User: The target is a DUF1905 domain-containing protein from Alphaproteobacteria.

Target sequence: MKGRSALPLVETLTHTGPLWRWTGESGSGTWHFLTIDGEAGEALSGTAVMRKLEGTSRGFGSIKVKARIGESAFATSVFPSRSGNGWLLPIKAAVRKAEGLAEGDIVEVMLEF

Starting binder: KKKKIKKKLKKKFSLKNKKNLKKYFKPMLIIMLGPDAVTDKEYEKLYKKFSKNDEDVIEDLEDFMDARIDDLADEIEEEEEEEQ

Folding the sequences together gives this model.
């Protein structure tokens, strides 16, 4: 194996995509998400497979992440998305206001998991 | 201010209340699987499976609900600021 013994190096995966809004039936509410697909989505899926093999998978197969958008850092879970072929990252109002985000905006997020 | 609003909302939408739990389980499934992938029959089957105290599923729903509560608290705070 080559120089992969550099254990302190923590890889931060970056994803860019549109912020989208989901509104449920009356009384259930509204959520805002980024869909994490592409390379970051594949990394999340690989992590999910490894955790399932290790017996450490949780709930609906969610993965806890640390996320950063601009200057906002937050911890949450990403949820597997069958319909979107990726992972759903909820984006709270506090983050959207701090970073000036609206539905339809193209957002860059950095993820650690 | 927002912290107080969020604290009240967390009590109101507590997942210890089975009514809340059942109400928000379906939107989570629809978001994850798509609206056409979950029949009423499949929803009830999955909810019965969940109701056997799968704590990881409850924890996932809590993270899902935190995003909802944060959005609602922000809306209430904005309304209060506009009213002066």
């Amino acid at each position: 194996m080559k120089g992969r013994s550099a254990l302190p190096l923590v890889e931060t995966l970056t994803h860019t995509g549109p912020l989208w809004r989901w509104t449920g039936e009356s009384g259930s509410g509204t959520w805002h998400f980024l869909t994490i697909d592409g390379e970051a989505g594949e990394a999340l899926s690989g992590t999910a497979v490894m955790r399932k093999l290790e017996g450490t998978s949780r709930g609906f197969g969610s993965i806890k992440v640390k996320a950063r958008i601009g200057e906002s850092a937050f911890a949450t879970s990403v949820f597997p998305s069958r319909s979107g072929n990726g992972w759903l990252l909820p984006i709270k109002a506090a983050v959207r206001k701090a970073e000036g985000l609206a539905e339809g905006d193209i957002v860059e997020v950095m993820l650690e998991f | 201010k927002k912290k107080k609003i969020k604290k009240k909302l967390k009590k109101k939408f507590s997942l210890k209340n089975k009514k809340n739990l059942k109400k928000y389980f379906k939107p989570m499934l629809i978001i994850m699987l798509g609206p056409d992938a979950v029949t009423d029959k499949e929803y009830e089957k999955l909810y019965k499976k969940f109701s056997k105290n799968d704590e990881d599923v409850i924890e996932d729903l809590e993270d899902f609900m935190d995003a909802r509560i944060d959005d609602l608290a922000d809306e209430i705070e904005e309304e209060e600021e506009e009213e002066q």

All structures and binding outcomes here are computed predictions, not measurements.

Binder I30 touches target W22, V57 meets target G59 and F60, and D60 pairs with target R58 while hydrogen-bonding to F60 and S62. I30→Y, V57→A and D60→N together would impair recognition. True?

Model: True, predicted recognition is impaired, so the start remains the baseline. Y30 only grazes target W22, A57 loses contact, and N60 holds only target R58. Weaker anchoring to that loop may contribute.

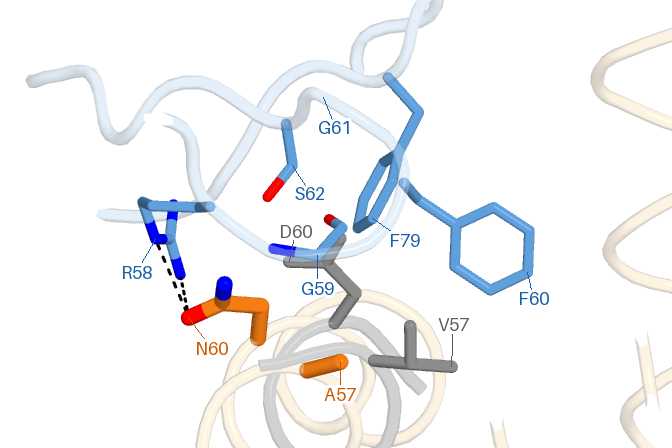
D60→N and V57→A are shown at target R58–S62, with old side chains gray, new ones orange and the target blue. The close-ups each come from a single predicted structure, whose polar contacts are dashed; a bond that most other predictions lack is treated as absent in the text.

User: Binder Y24 touches target S28, and D56 touches target R58. Characterise the outcome of Y24→G with D56→R.

Model: Predicted binding is unchanged, and the baseline stays. G24 loses contact, while R56 hydrogen-bonds to the target's S57 backbone. Neither original side chain seems essential.

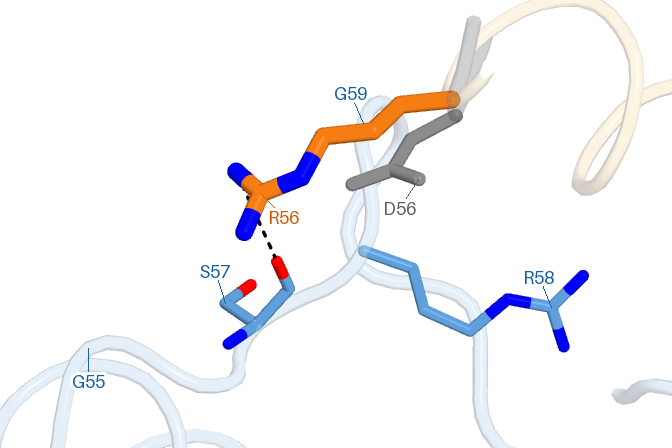
D56→R is shown beside target S57 and R58.

User: Binder D60 grips the target's R58–S62 loop, and D71 bonds to target H32, A93 and R96. Should I prioritize D60→Q with D71→L?

Model: No, predicted binding falls sharply. The model finds no reliable placement, perhaps because two charged anchors vanish at once.

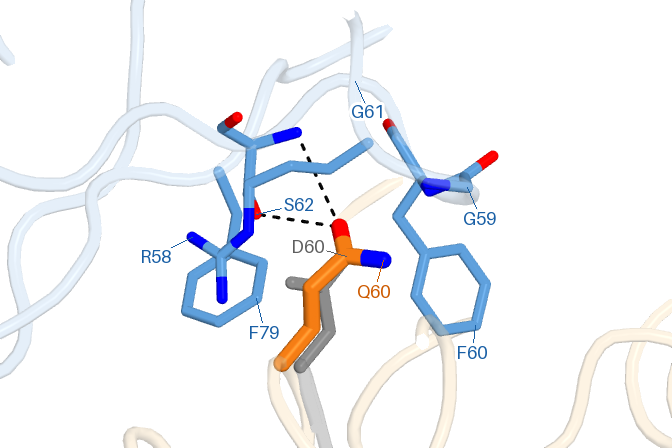
D60→Q is shown at target R58–S62.

User: Binder M32 lies against target F60, F79 and P80, and D56 against target R58. Would M32→T with D56→S be an upgrade?

Model: More of a wash, as predicted. T32 loses that packing but keeps a backbone bond to target R82. S56 adds a hydrogen bond to target G59, possibly compensating.

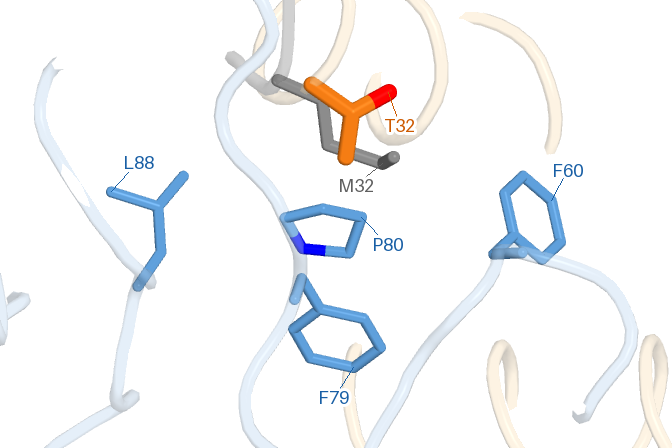
M32→T is shown near target F60, F79 and P80.

User: If you tried Y24→D and D56→E, at the binder's contacts with target S28 and R58, what would you anticipate?

Model: A predicted decline, with no trustworthy binding arrangement to explain it. Glycine was tolerated at 24, so simply losing the ring seems an unlikely cause.

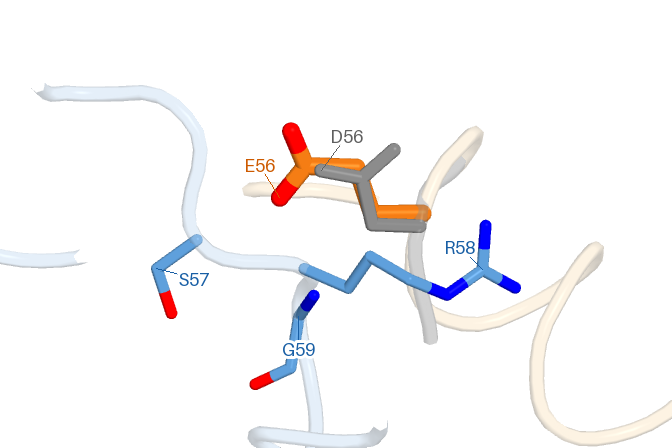
D56→E is shown beside target S57–G59.

User: Binder D56 touches target R58, and D60 bonds to target R58, F60 and S62. D56→E with D60→E would impair recognition. True?

Model: Not true; predicted recognition improves, making this the baseline. E56 makes no lasting contact, but E60 hydrogen-bonds to the target backbone from G59 through S62, plus the S62 side chain. Glutamate's extra reach probably seats its carboxylate among the loop's backbone NH groups.

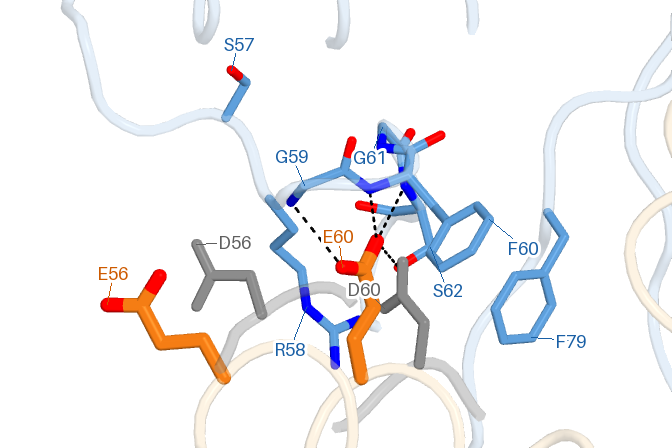
D60→E and D56→E are shown at target S57–S62.

User: Binder P27 rests against target W22 and W31, while E62 has no stable partner. Characterise P27→T with E62→D.

Model: Predicted binding improves greatly, and both changes carry forward. T27 keeps both tryptophans, and D62 stays unengaged. Binder Y24 gains target W31, and M28 gains target F60 and F79. Removing proline may let the helix settle closer, though neither change is tested alone.

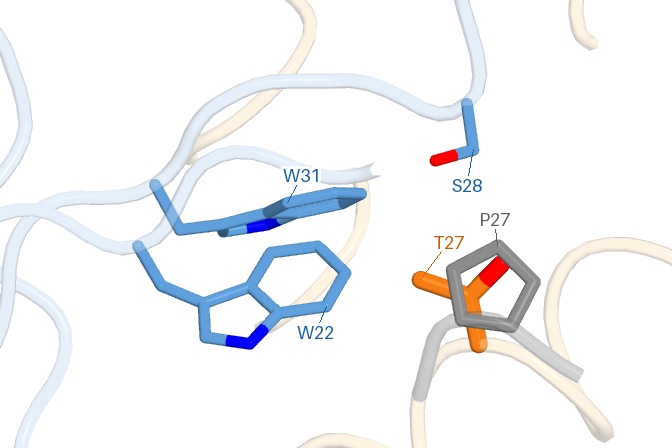
P27→T is shown beside target W22 and W31.

User: Binder M28 contacts target F60 and F79; D36 and D54 make no regular contact. Should I prioritize M28→L, D36→N and D54→K?

Model: Yes, predicted binding rises, and all three join the baseline. L28 meets the same rings, while N36 and K54 remain uninvolved. The contacts don't explain the gain.

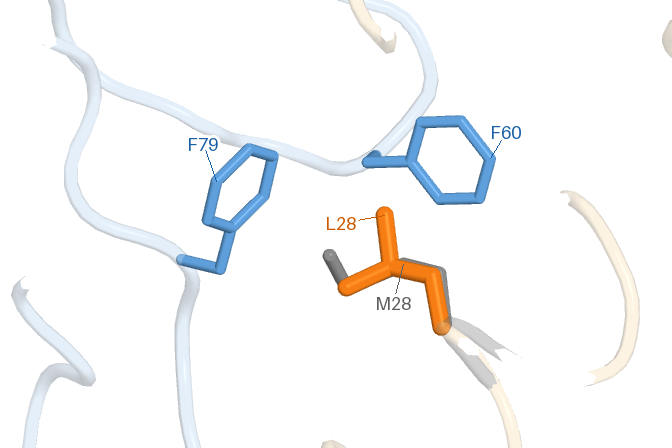
M28→L is shown against target F60 and F79.

User: Binder T27 touches target W22 and W31, and F64 touches target W31 and F79. Suppose someone swapped in T27→F and F64→S. An upgrade?

Model: No, a large predicted downgrade. Both keep their neighbours, but S64 loses a backbone hydrogen bond to target W31. Binder D63 and D71 also release target S77 and H32, respectively. Crowding at 27 or a hollow at 64 could be responsible.

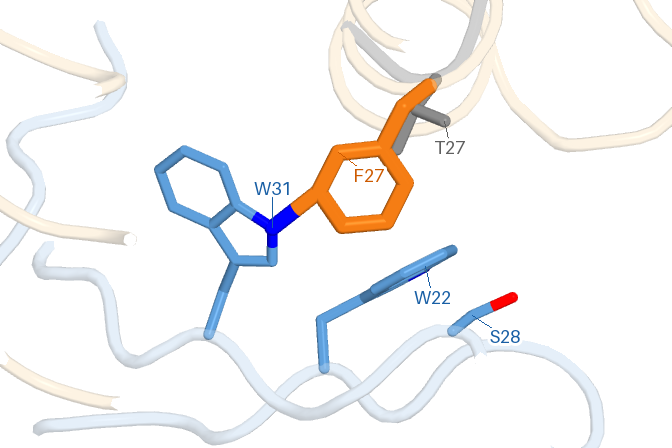
T27→F is shown beside target W22 and W31.

User: Binder I31 contacts target W22 and F33, V57 brushes target F60, and E60 holds the target loop. What would you anticipate from I31→F, V57→L and E60→I?

Model: A steep predicted decline. F31 additionally reaches target W20 and L88, and L57 loses contact. I60 cannot make glutamate's hydrogen bonds, which probably outweighs the added packing.

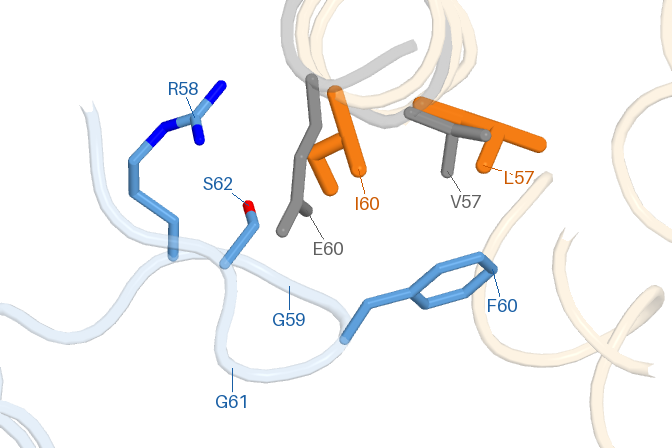
E60→I and V57→L are shown at target R58–S62.

User: Binder K10 has no target partner, and L33 skims target R82. K10→R with L33→Y would impair recognition. True?

Model: Not true; predicted recognition holds steady, and so does the baseline. R10 stays free, and Y33 leans on target R82. Binder E59 loses its salt bridges to target R58 and K64, suggesting they are dispensable.

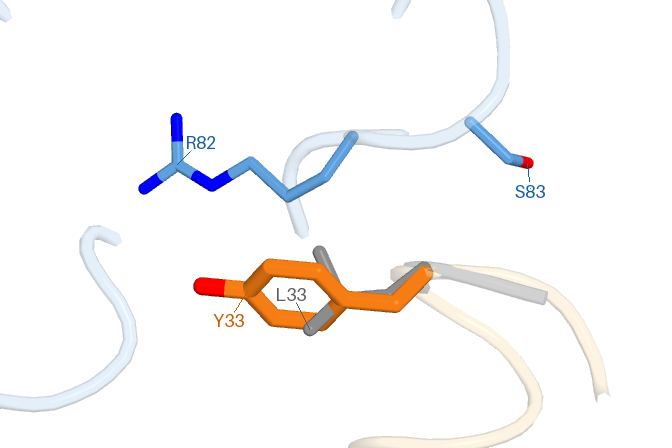
L33→Y is shown beside target R82 and S83.

User: Binder L28 sits against target F60 and F79, and M65 grazes target W31. Characterise L28→W with M65→F.

Model: Predicted binding is impaired. W28 keeps both rings, but F65 makes no contact. Binder L29 and M32 lose target F60, so tryptophan's bulk may displace its neighbours.

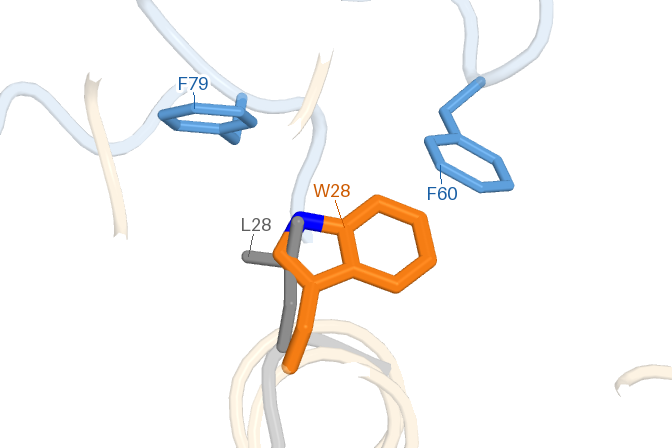
L28→W is shown against target F60 and F79.

User: Binder L33 brushes target R82, while D74 touches target A93 and pairs with K97. Should I prioritize L33→Y with D74→S?

Model: No particular reason; predicted binding is unchanged. Y33 again meets target R82, and S74 gives up the salt bridge, which appears to be of secondary importance.

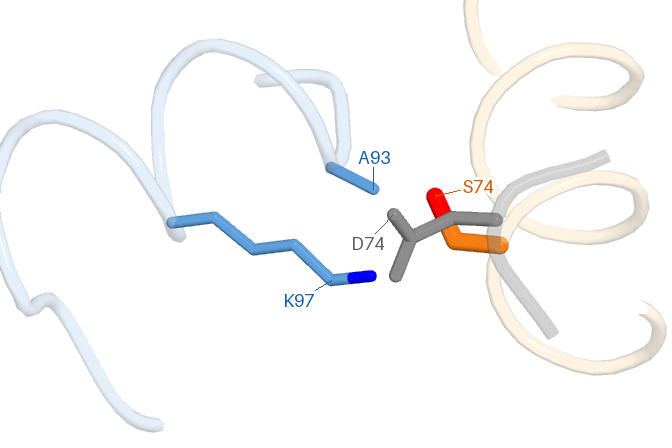
D74→S is shown near target A93 and K97.

User: Binder Y24 contacts target W31, and F50 contacts target G59 and F60. Would Y24→A with F50→G be an upgrade?

Model: No, the prediction is a wash. Both positions lose contact, but binder I31 and M65 engage target W31, and V57 engages target F60, perhaps filling in.

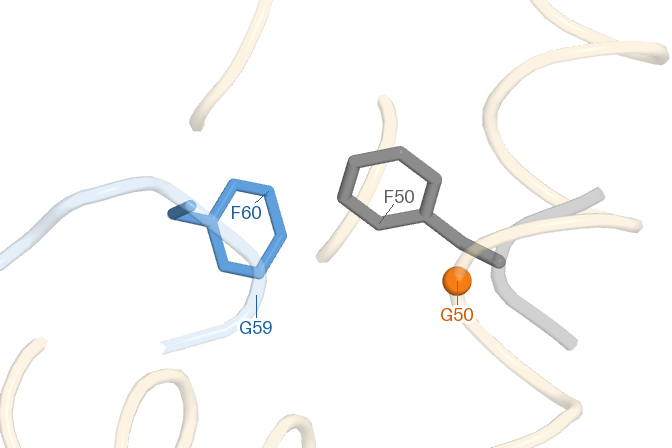
F50→G is shown near target G59 and F60.

User: Binder M32 touches target F60, F79 and P80, V57 skims target F60, and E60 grips the target loop. What would you expect from M32→F, V57→T and E60→N?

Model: A large predicted decline. F32 shifts to target F79 and L88, and T57 loses contact. N60 hydrogen-bonds only to target R58, so losing the backbone network is again a likely cause.

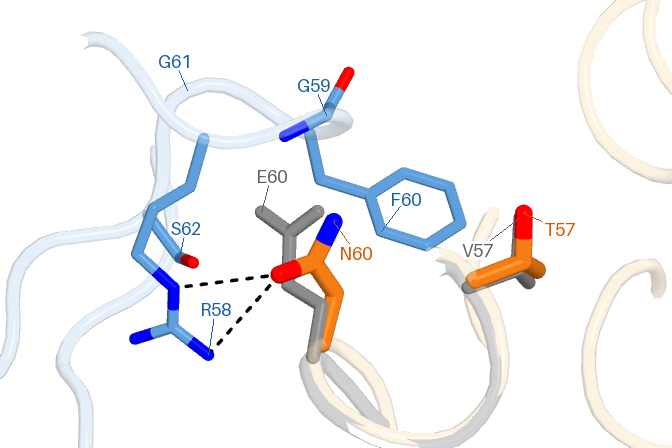
E60→N and V57→T are shown at target R58–S62.

User: Binder L29 touches target F60, and R68 lies along target G29 and W31. L29→V with R68→L would impair recognition. True?

Model: Not true; predicted recognition stays steady. V29 only just reaches target F60, while L68 keeps both partners. Position 68 seems to supply packing rather than charge.

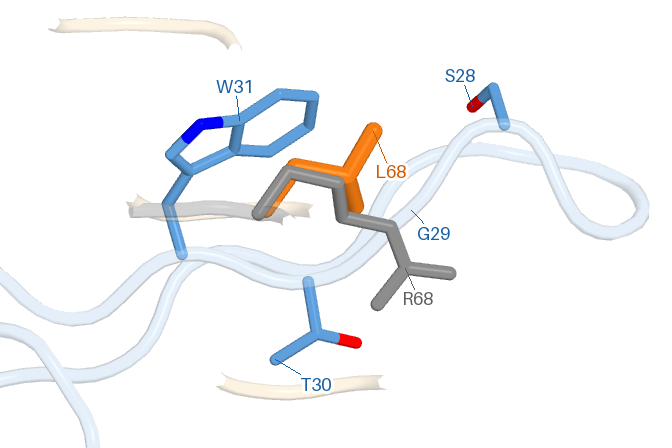
R68→L is shown beside target G29 and W31.

User: Binder L29 meets target F60, F50 meets target G59 and F60, and E78 pairs with target K97. Characterise L29→W, F50→R and E78→K.

Model: Predicted binding is unchanged. W29 keeps target F60, R50 hydrogen-bonds to the target's G59 backbone, and K78 loses the salt bridge. These positions appear permissive.

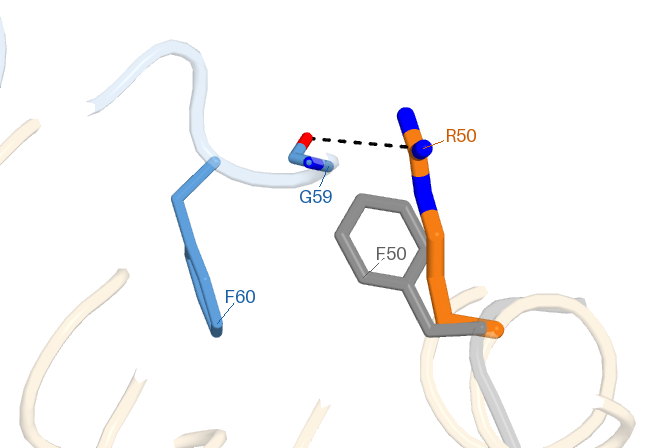
F50→R is shown near target G59 and F60.

User: Binder I5 and N36 have no regular target contact, and E60 bonds along target G59–S62. Should I prioritize I5→K, N36→D and E60→D?

Model: No, predicted binding falls sharply. K5 and D36 remain unengaged. D60 forms a salt bridge with target R58 but misses the G61 and S62 backbone. Its shorter reach plausibly hurts, though the other changes may contribute.

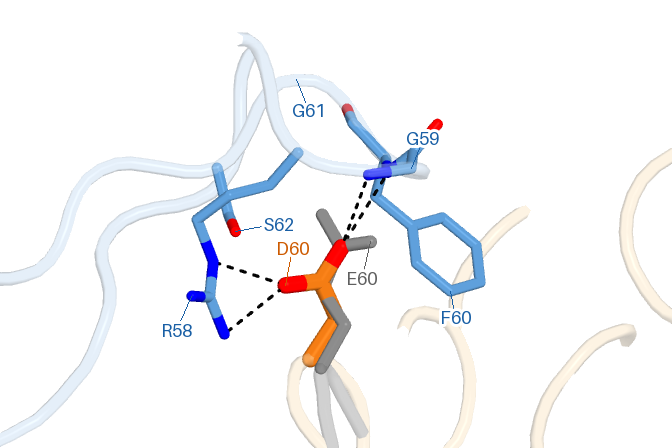
E60→D is shown at target R58–S62.

User: Which design is best overall?

Model: The baseline carrying P27→T, M28→L, D36→N, D54→K, D56→E, D60→E and E62→D. It is predicted to bind far better than the start, with a confidently modelled interface.

Its sequence: KKKKIKKKLKKKFSLKNKKNLKKYFKTLLIIMLGPNAVTDKEYEKLYKKFSKNKEEVIEELDDFMDARIDDLADEIEEEEEEEQ

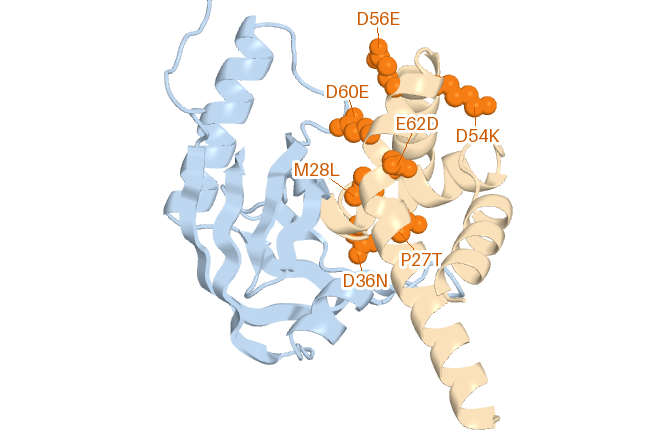
The final complex shows the target in pale blue, the binder in pale orange and the changed side chains as orange spheres.

User: What does this target want from a binder?

Model: The predictions most consistently favor glutamate at binder position 60, hydrogen-bonded into the target's G59–S62 loop. Every design replacing that glutamate fares much worse, though always alongside other changes.

They also favor moderately sized side chains at binder T27, L28, I31 and M32, together with F64, covering the target's aromatic W22, W31, F33, F60 and F79. Designs with large rings at 27, 28, 31 or 32, or serine at 64, all lose ground, again in combination.

Binder D63 bonds to target K64 and S77, and D70 and D71 hold the target's K92–R96 stretch. These aspartates look worth keeping, although only D71 is ever changed. Binder positions 29, 33, 50, 56, 68, 74 and 78 appear flexible, and 24 accepts small residues, though aspartate there is suspect.